The target is a universal stress protein from a Candidatus Bathyarchaeota archaeon.

Target sequence: MKHHLKKILVGVDGSEYAEKALKQAIEIAQKFSAKVTVVNVYHVPTGQDVSQKILDKAKAILEKASVKFNLVSVLNPNTPKVITDMAEDEKFDLIVVGSRGIGAIHAYLIGSVCNKICYDSPVSVLIVK

Starting nanobody binder, numbered sequentially along the chain: QVQLVESGGGLVQAGGSLRLSCAASGRIRSNFSMGWFRQAPGKERDIVAAIAWSEDYTYYADSVKGRFTISRDNAKNTVYLQMNSLKPEDTAVYYCNALEVYQTDDDDGKSWGQGTQVTVSS

The predicted pose of the binder on its target:
């Protein structure tokens, strides 16, 4: 089966790890002429302003790279489920996430959200260190 | 893409009740969440309550806790706001909107309907 890499979903949380993941996703998107969708999941309505600030930073990076993009802010308590459901429902070809920055687990371990995404993902997952 | 239509507003005496409805149409994702917002004259639009479509999650602003209940009927693609023990301070235009915001280069992705007026007389 031929893989079409046209739709890339990137999870961001404001960490440097998520920013590295976004930059690598942009490089892939440029090579495949793919569209990048950046998602931030926040857990309470009072987090909406922070979510928007996170996405504004991603927007600045995406605009400089001349890549087609969408930015998505989602209120939901279950970050991994949002990302894996989006990938299935919107027919994304690849999920890109940082290895850390969204959980309490540290060192060389993959964060709990990142691990859950890999376990449940309907598509390939690229973990960026 | 989800389209939302508010209804159920009206005039009610203080202490009374109203039930607002938000009918959703189009494609509803499993991660869909929506909120009820309100805007009184000269005030900013504020979140009142929120509910997730597929999770057991609700949120209430402190000013309405214990008086308002948000609920959903997924079979009817409808979200409700049951408003009890209404106060004159609850007078506002009430809006429902997705808490899922999609943005492109020049579009912040936010679109508000006309809302439904709730007026609480003393």
């Amino acid at each position: 089966m031929k893989h079409h890499l046209k739709k890339i979903l990137v999870g961001v949380d404001g960490s440097e790890y998520a920013e590295k993941a976004l930059k690598q996703a942009i490089e892939i998107a440029q090579k495949f002429s793919a569209k990048v969708t950046v998602v931030n999941v926040y857990h309470v309505p009072t987090g909406q302003d922070v979510s928007q600030k996170i996405l504004d930073k991603a927007k600045a990076i995406l605009e400089k790279a001349s890549v087609k993009f969408n930015l998505v802010s989602v209120l939901n308590p279950n970050t991994p489920k949002v990302i894996t459901d989006m990938a299935e429902d919107e027919k994304f070809d690849l999920i890109v996430v940082g290895s850390r920055g969204i959980g309490a687990i540290h060192a060389y371990l993959i964060g709990s959200v990142c691990n859950k995404i890999c376990y449940d993902s309907p598509v390939s997952v690229l973990i960026v260190k | 893409q989800v389209q939302l239509v508010e209804s159920g507003g009206g005039l009610v005496q203080a202490g009374g009740s109203l039930r607002l409805s938000c009918a959703a149409s189009g494609r509803i994702r499993s991660n869909f969440s929506m909120g009820w917002f309100r805007q009184a004259p000269g005030k900013e639009r504020d979140i009142v309550a929120a509910i997730a479509w597929s999770e057991d999650y609700t949120y209430y602003a402190d000013s309405v806790k214990g008086r308002f209940t948000i609920s959903r009927d997924n079979a009817k693609n409808t979200v409700y706001l049951q408003m009890n023990s209404l106060k004159p301070e609850d007078t506002a235009v009430y809006y429902c909107n997705a808490l899922e915001v999609y943005q492109t280069d020049d579009d912040d992705g936010k679109s508000w309907g006309q809302g439904t007026q709730v007026t609480v007389s003393s």

All structures and binding effects here come from computer modelling, not from measurement.

## Variant 1: position 31

What happens when the binder's asparagine 31, in CDR1, is mutated to tyrosine?

Prediction: The modelled interaction gets much stronger. Asn31 rests only against the target's Val82. Tyr31 extends along that helix to Asp85, Met86 and Asp89, hydrogen-bonds to Glu90, and adds a backbone hydrogen bond with Asn76. A broad ring with a polar tip probably suits this partly greasy, partly acidic surface. The binder's Arg27 and Arg29 also gain salt bridges to the target's Asp89, and its Tyr102 bonds to Glu90. This variant becomes the running best.

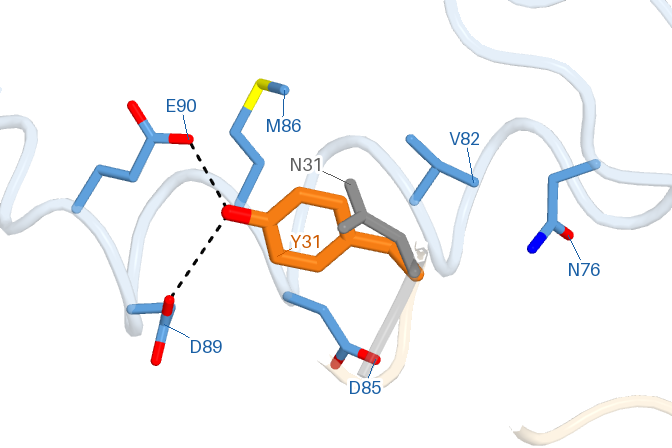
Asparagine 31 to tyrosine, with the old side chain gray, the new one orange, and target residues Asn76, Val82, Asp85, Met86, Asp89 and Glu90 blue. In every panel, a dashed line is a polar contact in that particular model; the text counts only contacts that most of the models share.

## Variant 2: positions 33 and 103

How does the binder fare with serine 33 to threonine in CDR1 and glutamine 103 to glutamate in CDR3?

Prediction: It ranks lower than the running best. Thr33 keeps serine's contacts with the target's Leu75. Glu103 trades a hydrogen bond to the target's Gln52 for a salt bridge to Lys59, while some binder contacts with Asp89 and Glu90 disappear. A new charge pair does not guarantee a gain.

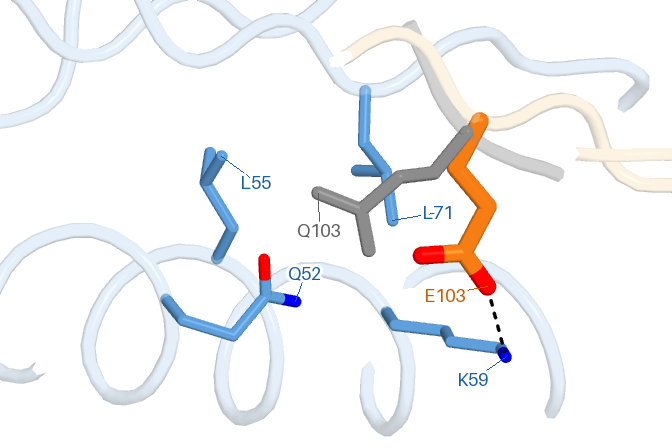
Glutamine 103 to glutamate, beside the target's Gln52, Leu55, Lys59 and Leu71.

## Variant 3: positions 57 and 59

What about tyrosine 57 to isoleucine with tyrosine 59 to histidine, both in CDR2?

Prediction: Predicted affinity falls. Ile57 still meets the target's Pro77 but has no hydroxyl to bond with the backbone of His43. His59 stays against the target's Pro45. The missing bond may matter, but the mutations come together, and the binder's Arg29 and Tyr31 also lose contacts.

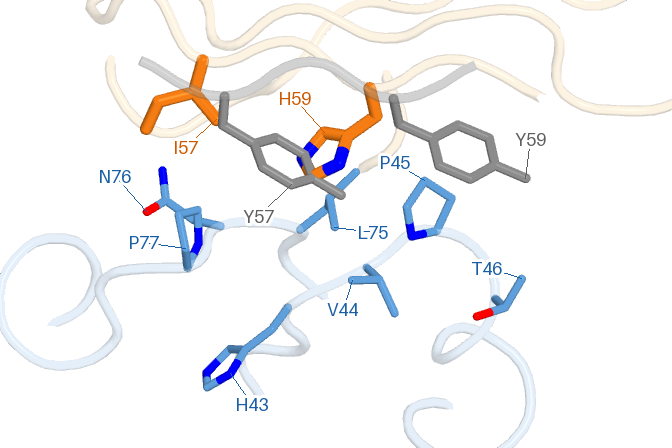
Tyrosine 57 to isoleucine and tyrosine 59 to histidine, near the target's His43, Pro45 and Pro77.

## Variant 4: positions 30 and 99

Suppose serine 30 goes to asparagine in CDR1, and leucine 99 to glutamate in CDR3. What follows?

Prediction: The pair is predicted to be very damaging. Ser30 hydrogen-bonds to the target's Asp85, whereas Asn30 finds no lasting partner. Glu99 gains hydrogen bonds to the target's Tyr42 and Leu75 backbone, but puts a charge against Leu75's nonpolar side chain. Either change could be responsible.

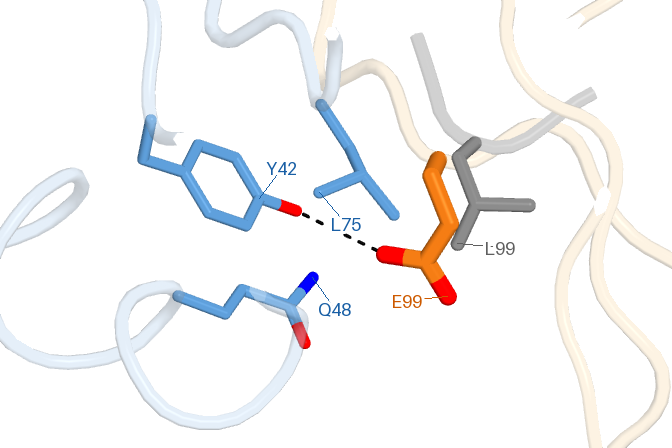
Leucine 99 to glutamate, with the target's Tyr42, Gln48 and Leu75.

## Variant 5: positions 29 and 33

Where do arginine 29 to lysine and serine 33 to glycine leave CDR1?

Prediction: The modelled interaction gets much weaker. Lys29 keeps the salt bridge to the target's Asp89 and adds one to Glu90. Gly33, lacking a side chain, loses both the packing against the target's Leu75 and the hydrogen bond to its backbone, making it the likelier cause.

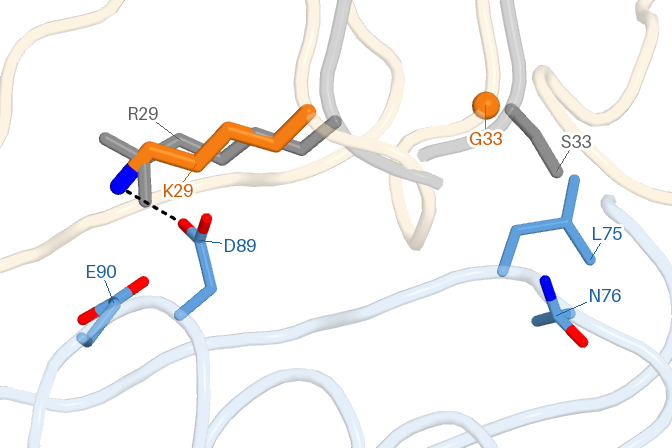
Arginine 29 to lysine and serine 33 to glycine, with the target's Leu75, Asn76, Asp89 and Glu90.

## Variant 6: position 33

What does serine 33 to threonine do alone?

Prediction: It is predicted to be tolerated, leaving the running best in place. Threonine retains a hydroxyl, and with it the same bond and packing at the target's Leu75. This points to Glu103 as the probable liability in variant 2.

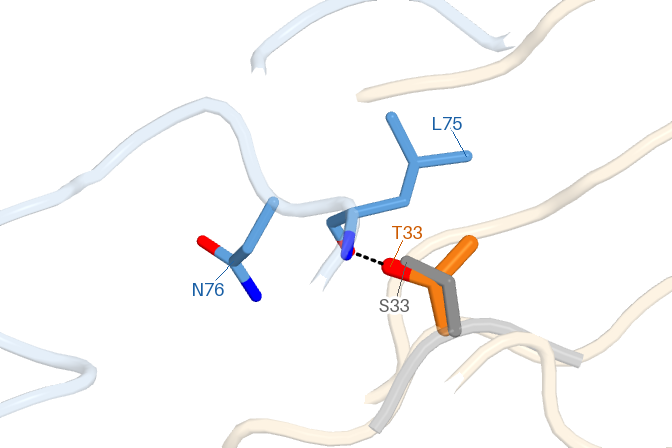
Serine 33 to threonine, next to the target's Leu75 and Asn76.

## Variant 7: positions 99 and 102

How does CDR3 respond to leucine 99 to arginine and tyrosine 102 to arginine?

Prediction: This variant ranks lower. Arg99 stays against the target's Leu75 and adds hydrogen bonds to its backbone, Tyr42 and Gln48. Arg102 remains on the target's Val72 and turns the hydrogen bond with Glu90 into a salt bridge. The contacts look richer, so the loss may reflect the cost of drawing charges out of water beside nonpolar residues.

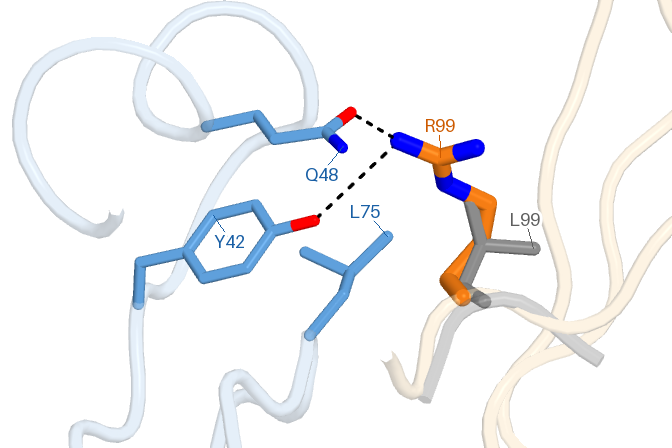
Leucine 99 to arginine, among the target's Tyr42, Gln48 and Leu75.

## Variant 8: positions 29 and 104

And arginine 29 to lysine, paired with threonine 104 to serine in CDR3?

Prediction: Predicted affinity holds steady. The salt bridge from position 29 shifts from the target's Asp89 to Glu90, and Ser104, like threonine, only grazes the target's Phe69 and Asn70. Lysine seems acceptable, which strengthens the case against Gly33 in variant 5.

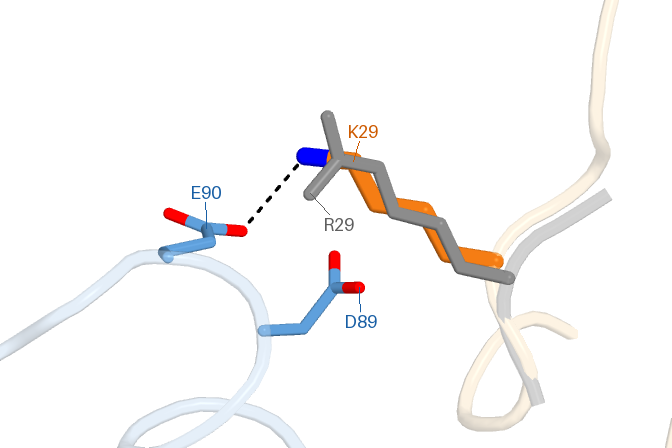
Arginine 29 to lysine, facing the target's Asp89 and Glu90.

## Variant 9: positions 29 and 31

What comes of arginine 29 to isoleucine with tyrosine 31 to arginine?

Prediction: Predicted affinity falls sharply. Ile29 cannot form a salt bridge and hardly reaches the target's Asp89. Arg31 pairs with the target's Asp89 and Glu90 and still lies on Val82 and Met86, but covers less of the helix than tyrosine. The relocated charge apparently cannot make up for the combined losses.

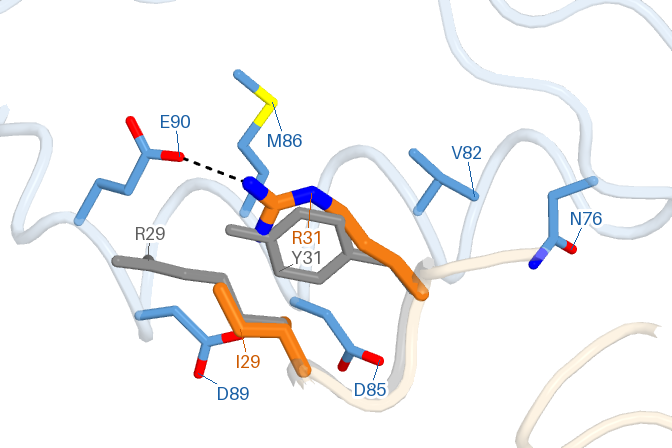
Tyrosine 31 to arginine and arginine 29 to isoleucine, with the target's Val82, Asp85, Met86, Asp89 and Glu90.

## Variant 10: positions 100 and 103

How does CDR3 fare with glutamate 100 to isoleucine and glutamine 103 to tyrosine?

Prediction: The modelled interaction gets stronger. Glu100 touches the target's Val74, while Ile100 covers both Val72 and Val74, a nonpolar match for this strand. Tyr103 gives up the hydrogen bond to the target's Gln52 but lies across Gln52, Leu55, Leu71 and Ser73, keeping the backbone bond with Leu71. Hydrogen bonds also appear from the binder's Glu55 to the target's Asn78, and between the backbones of binder Leu99 and target Leu75. Better nonpolar burial is a plausible reason, though neither mutation is tested alone. Both carry forward in the new running best.

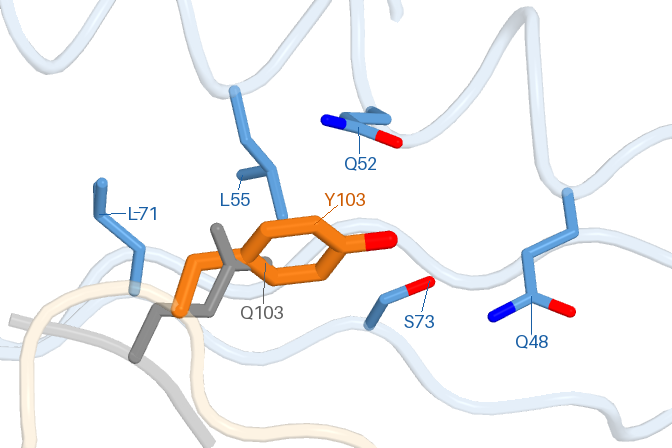
Glutamine 103 to tyrosine, with the target's Gln48, Gln52, Leu55, Leu71 and Ser73.

## Variant 11: positions 33 and 99

What is the effect of serine 33 to threonine with leucine 99 to asparagine?

Prediction: The ranking is about the same. Both new residues preserve their hydrogen bonds and packing with the target's Leu75, although the binder's Thr104 slips off the target's Phe69 and Leu71. Position 99 apparently need not be hydrophobic.

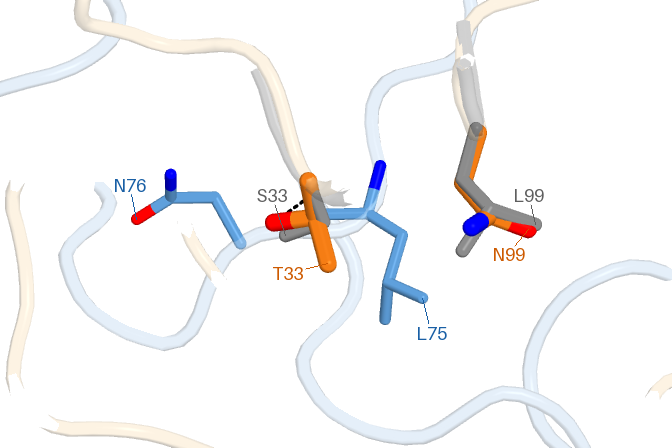
Leucine 99 to asparagine and serine 33 to threonine, around the target's Leu75 and Asn76.

## Variant 12: positions 99 and 101

What if CDR3 takes leucine 99 to histidine and valine 101 to isoleucine?

Prediction: The variant ranks far lower. His99 and Ile101 keep their backbone bonds to the target's Leu75 and Ser73, and Ile101 additionally reaches Gln48. The binder's Thr104 loses its packing, but that also happens in variant 11 without penalty. The contacts do not explain this drop.

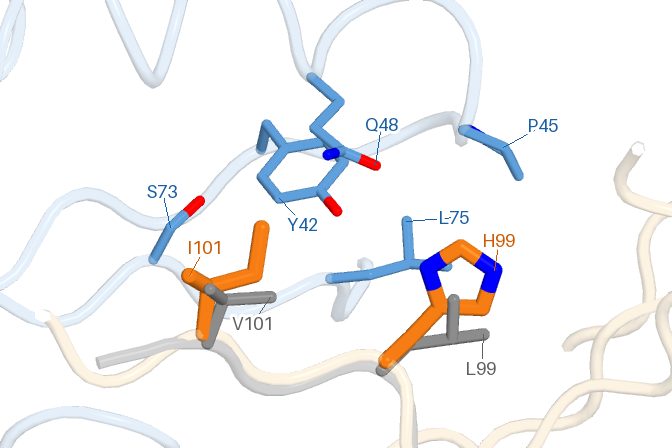
Leucine 99 to histidine and valine 101 to isoleucine, near the target's Gln48, Ser73 and Leu75.

## Variant 13: positions 101 and 103

How do valine 101 to threonine and tyrosine 103 to methionine compare?

Prediction: The modelled interaction is essentially unchanged. Thr101, shaped much like valine, retains the backbone bond with the target's Ser73. Met103 leaves the target's Gln52 and Ser73 but stays on Leu55 and Leu71, suggesting that covering these leucines matters more than having a ring.

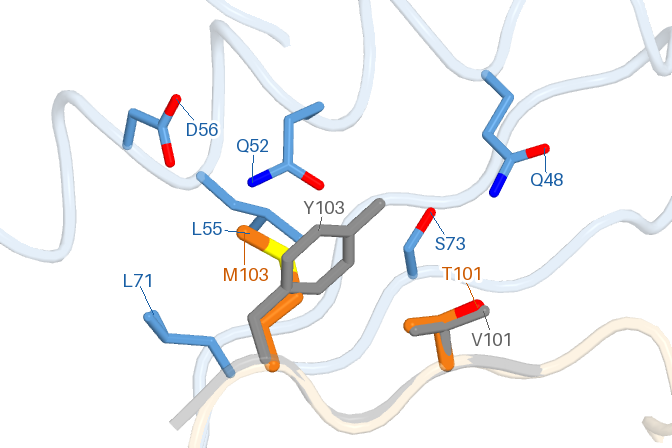
Tyrosine 103 to methionine and valine 101 to threonine, with the target's Gln52, Leu55, Leu71 and Ser73.

## Variant 14: position 99

What does leucine 99 to methionine do?

Prediction: Predicted affinity stays level. Methionine is uncharged and close to leucine in volume, and it reproduces the packing and backbone bond at the target's Leu75.

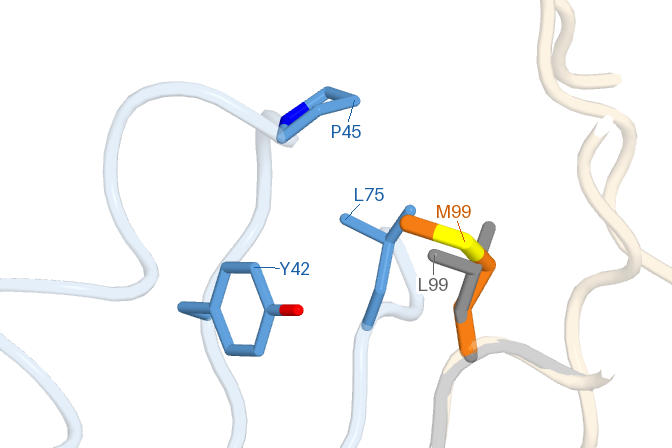
Leucine 99 to methionine, beside the target's Tyr42, Pro45 and Leu75.

## Variant 15: position 59

What follows from tyrosine 59 to phenylalanine in CDR2?

Prediction: The mutation is predicted to be tolerated. Either ring rests on the target's Pro45, so the hydroxyl appears dispensable. The binder's Thr104 again loses its packing at no evident cost.

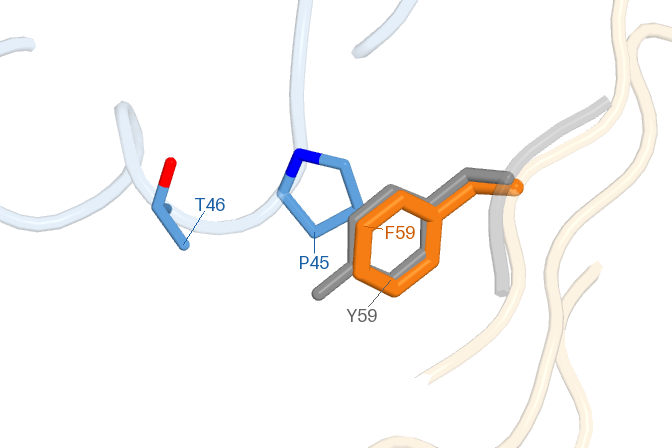
Tyrosine 59 to phenylalanine, by the target's Pro45 and Thr46.

## Variant 16: positions 33 and 100

Where does serine 33 to threonine with isoleucine 100 to methionine land?

Prediction: It ranks below the running best. Thr33 still holds the target's Leu75, and Met100 touches Val72 and Val74 just as isoleucine does. Since Thr33 is neutral alone, methionine is the likelier cause. The contacts show no reason, but branched isoleucine favors strand geometry and may fit more snugly.

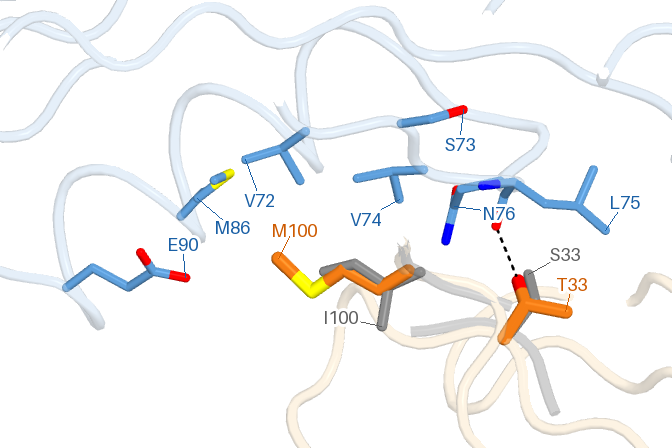
Isoleucine 100 to methionine and serine 33 to threonine, along the target's Val72, Val74 and Leu75.

## Variant 17: position 99

What happens with leucine 99 to tryptophan?

Prediction: The modelled interaction gets weaker. Trp99 keeps leucine's contacts with the target's Leu75 and reaches Pro45 and Gln48 too, while the binder's Thr104 leaves the target's Leu71. Given that asparagine and methionine are tolerated here, the large ring may crowd the site.

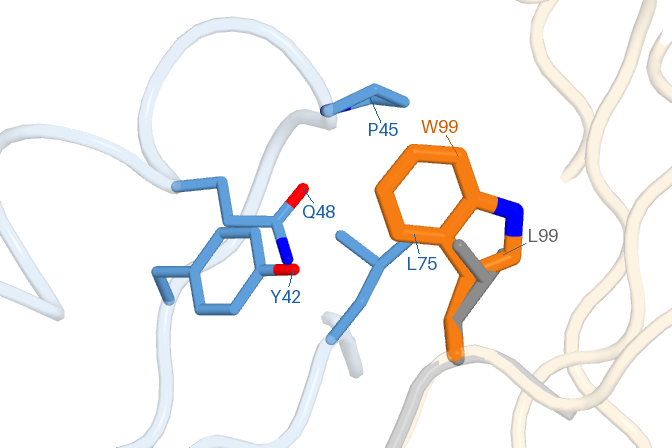
Leucine 99 to tryptophan, among the target's Tyr42, Pro45, Gln48 and Leu75.

## The overall best

Variant 10 is the best design, carrying asparagine 31 to tyrosine, glutamate 100 to isoleucine and glutamine 103 to tyrosine. It ranks far above the start, and its interface is modelled with confidence.

Final sequence: QVQLVESGGGLVQAGGSLRLSCAASGRIRSYFSMGWFRQAPGKERDIVAAIAWSEDYTYYADSVKGRFTISRDNAKNTVYLQMNSLKPEDTAVYYCNALIVYYTDDDDGKSWGQGTQVTVSS

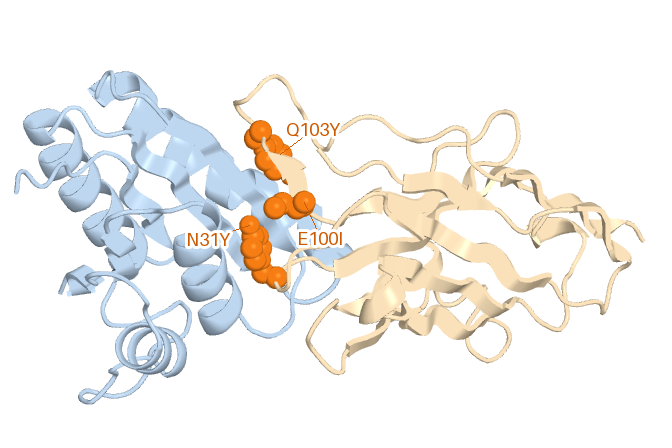
The final complex, with the target pale blue, the binder pale orange, and side chains that differ from the start as orange spheres.

## What this target wants

The predictions favor a CDR3 lying along the target's strand from Leu71 to Leu75, held by backbone hydrogen bonds from binder positions 99, 101 and 103. Isoleucine at 100 suits the target's Val72 and Val74, and tyrosine or methionine at 103 covers its Leu55 and Leu71. Position 99 accepts uncharged, moderately sized leucine, methionine or asparagine, and 101 accepts valine or threonine.

In CDR1, the clearest predicted gain is Tyr31, spread over the target's helix from Val82 to Glu90. The favored designs keep arginine or lysine at 29 for that helix's acidic residues, serine at 30 for the target's Asp85, and serine or threonine at 33 for its Leu75 backbone. In CDR2, they keep Tyr57 bonded to the target's His43 backbone, and tyrosine or phenylalanine at 59 on its Pro45.

The predictions argue against tryptophan at 99 and, less directly, glycine at 33, methionine at 100 and glutamate at 103. Charges at 99 and the His99 and Ile101 combination are also suspect, though tested only in pairs. Across these variants, extra salt bridges do not by themselves raise predicted affinity, and well-fitted coverage of the target's nonpolar patches looks more valuable.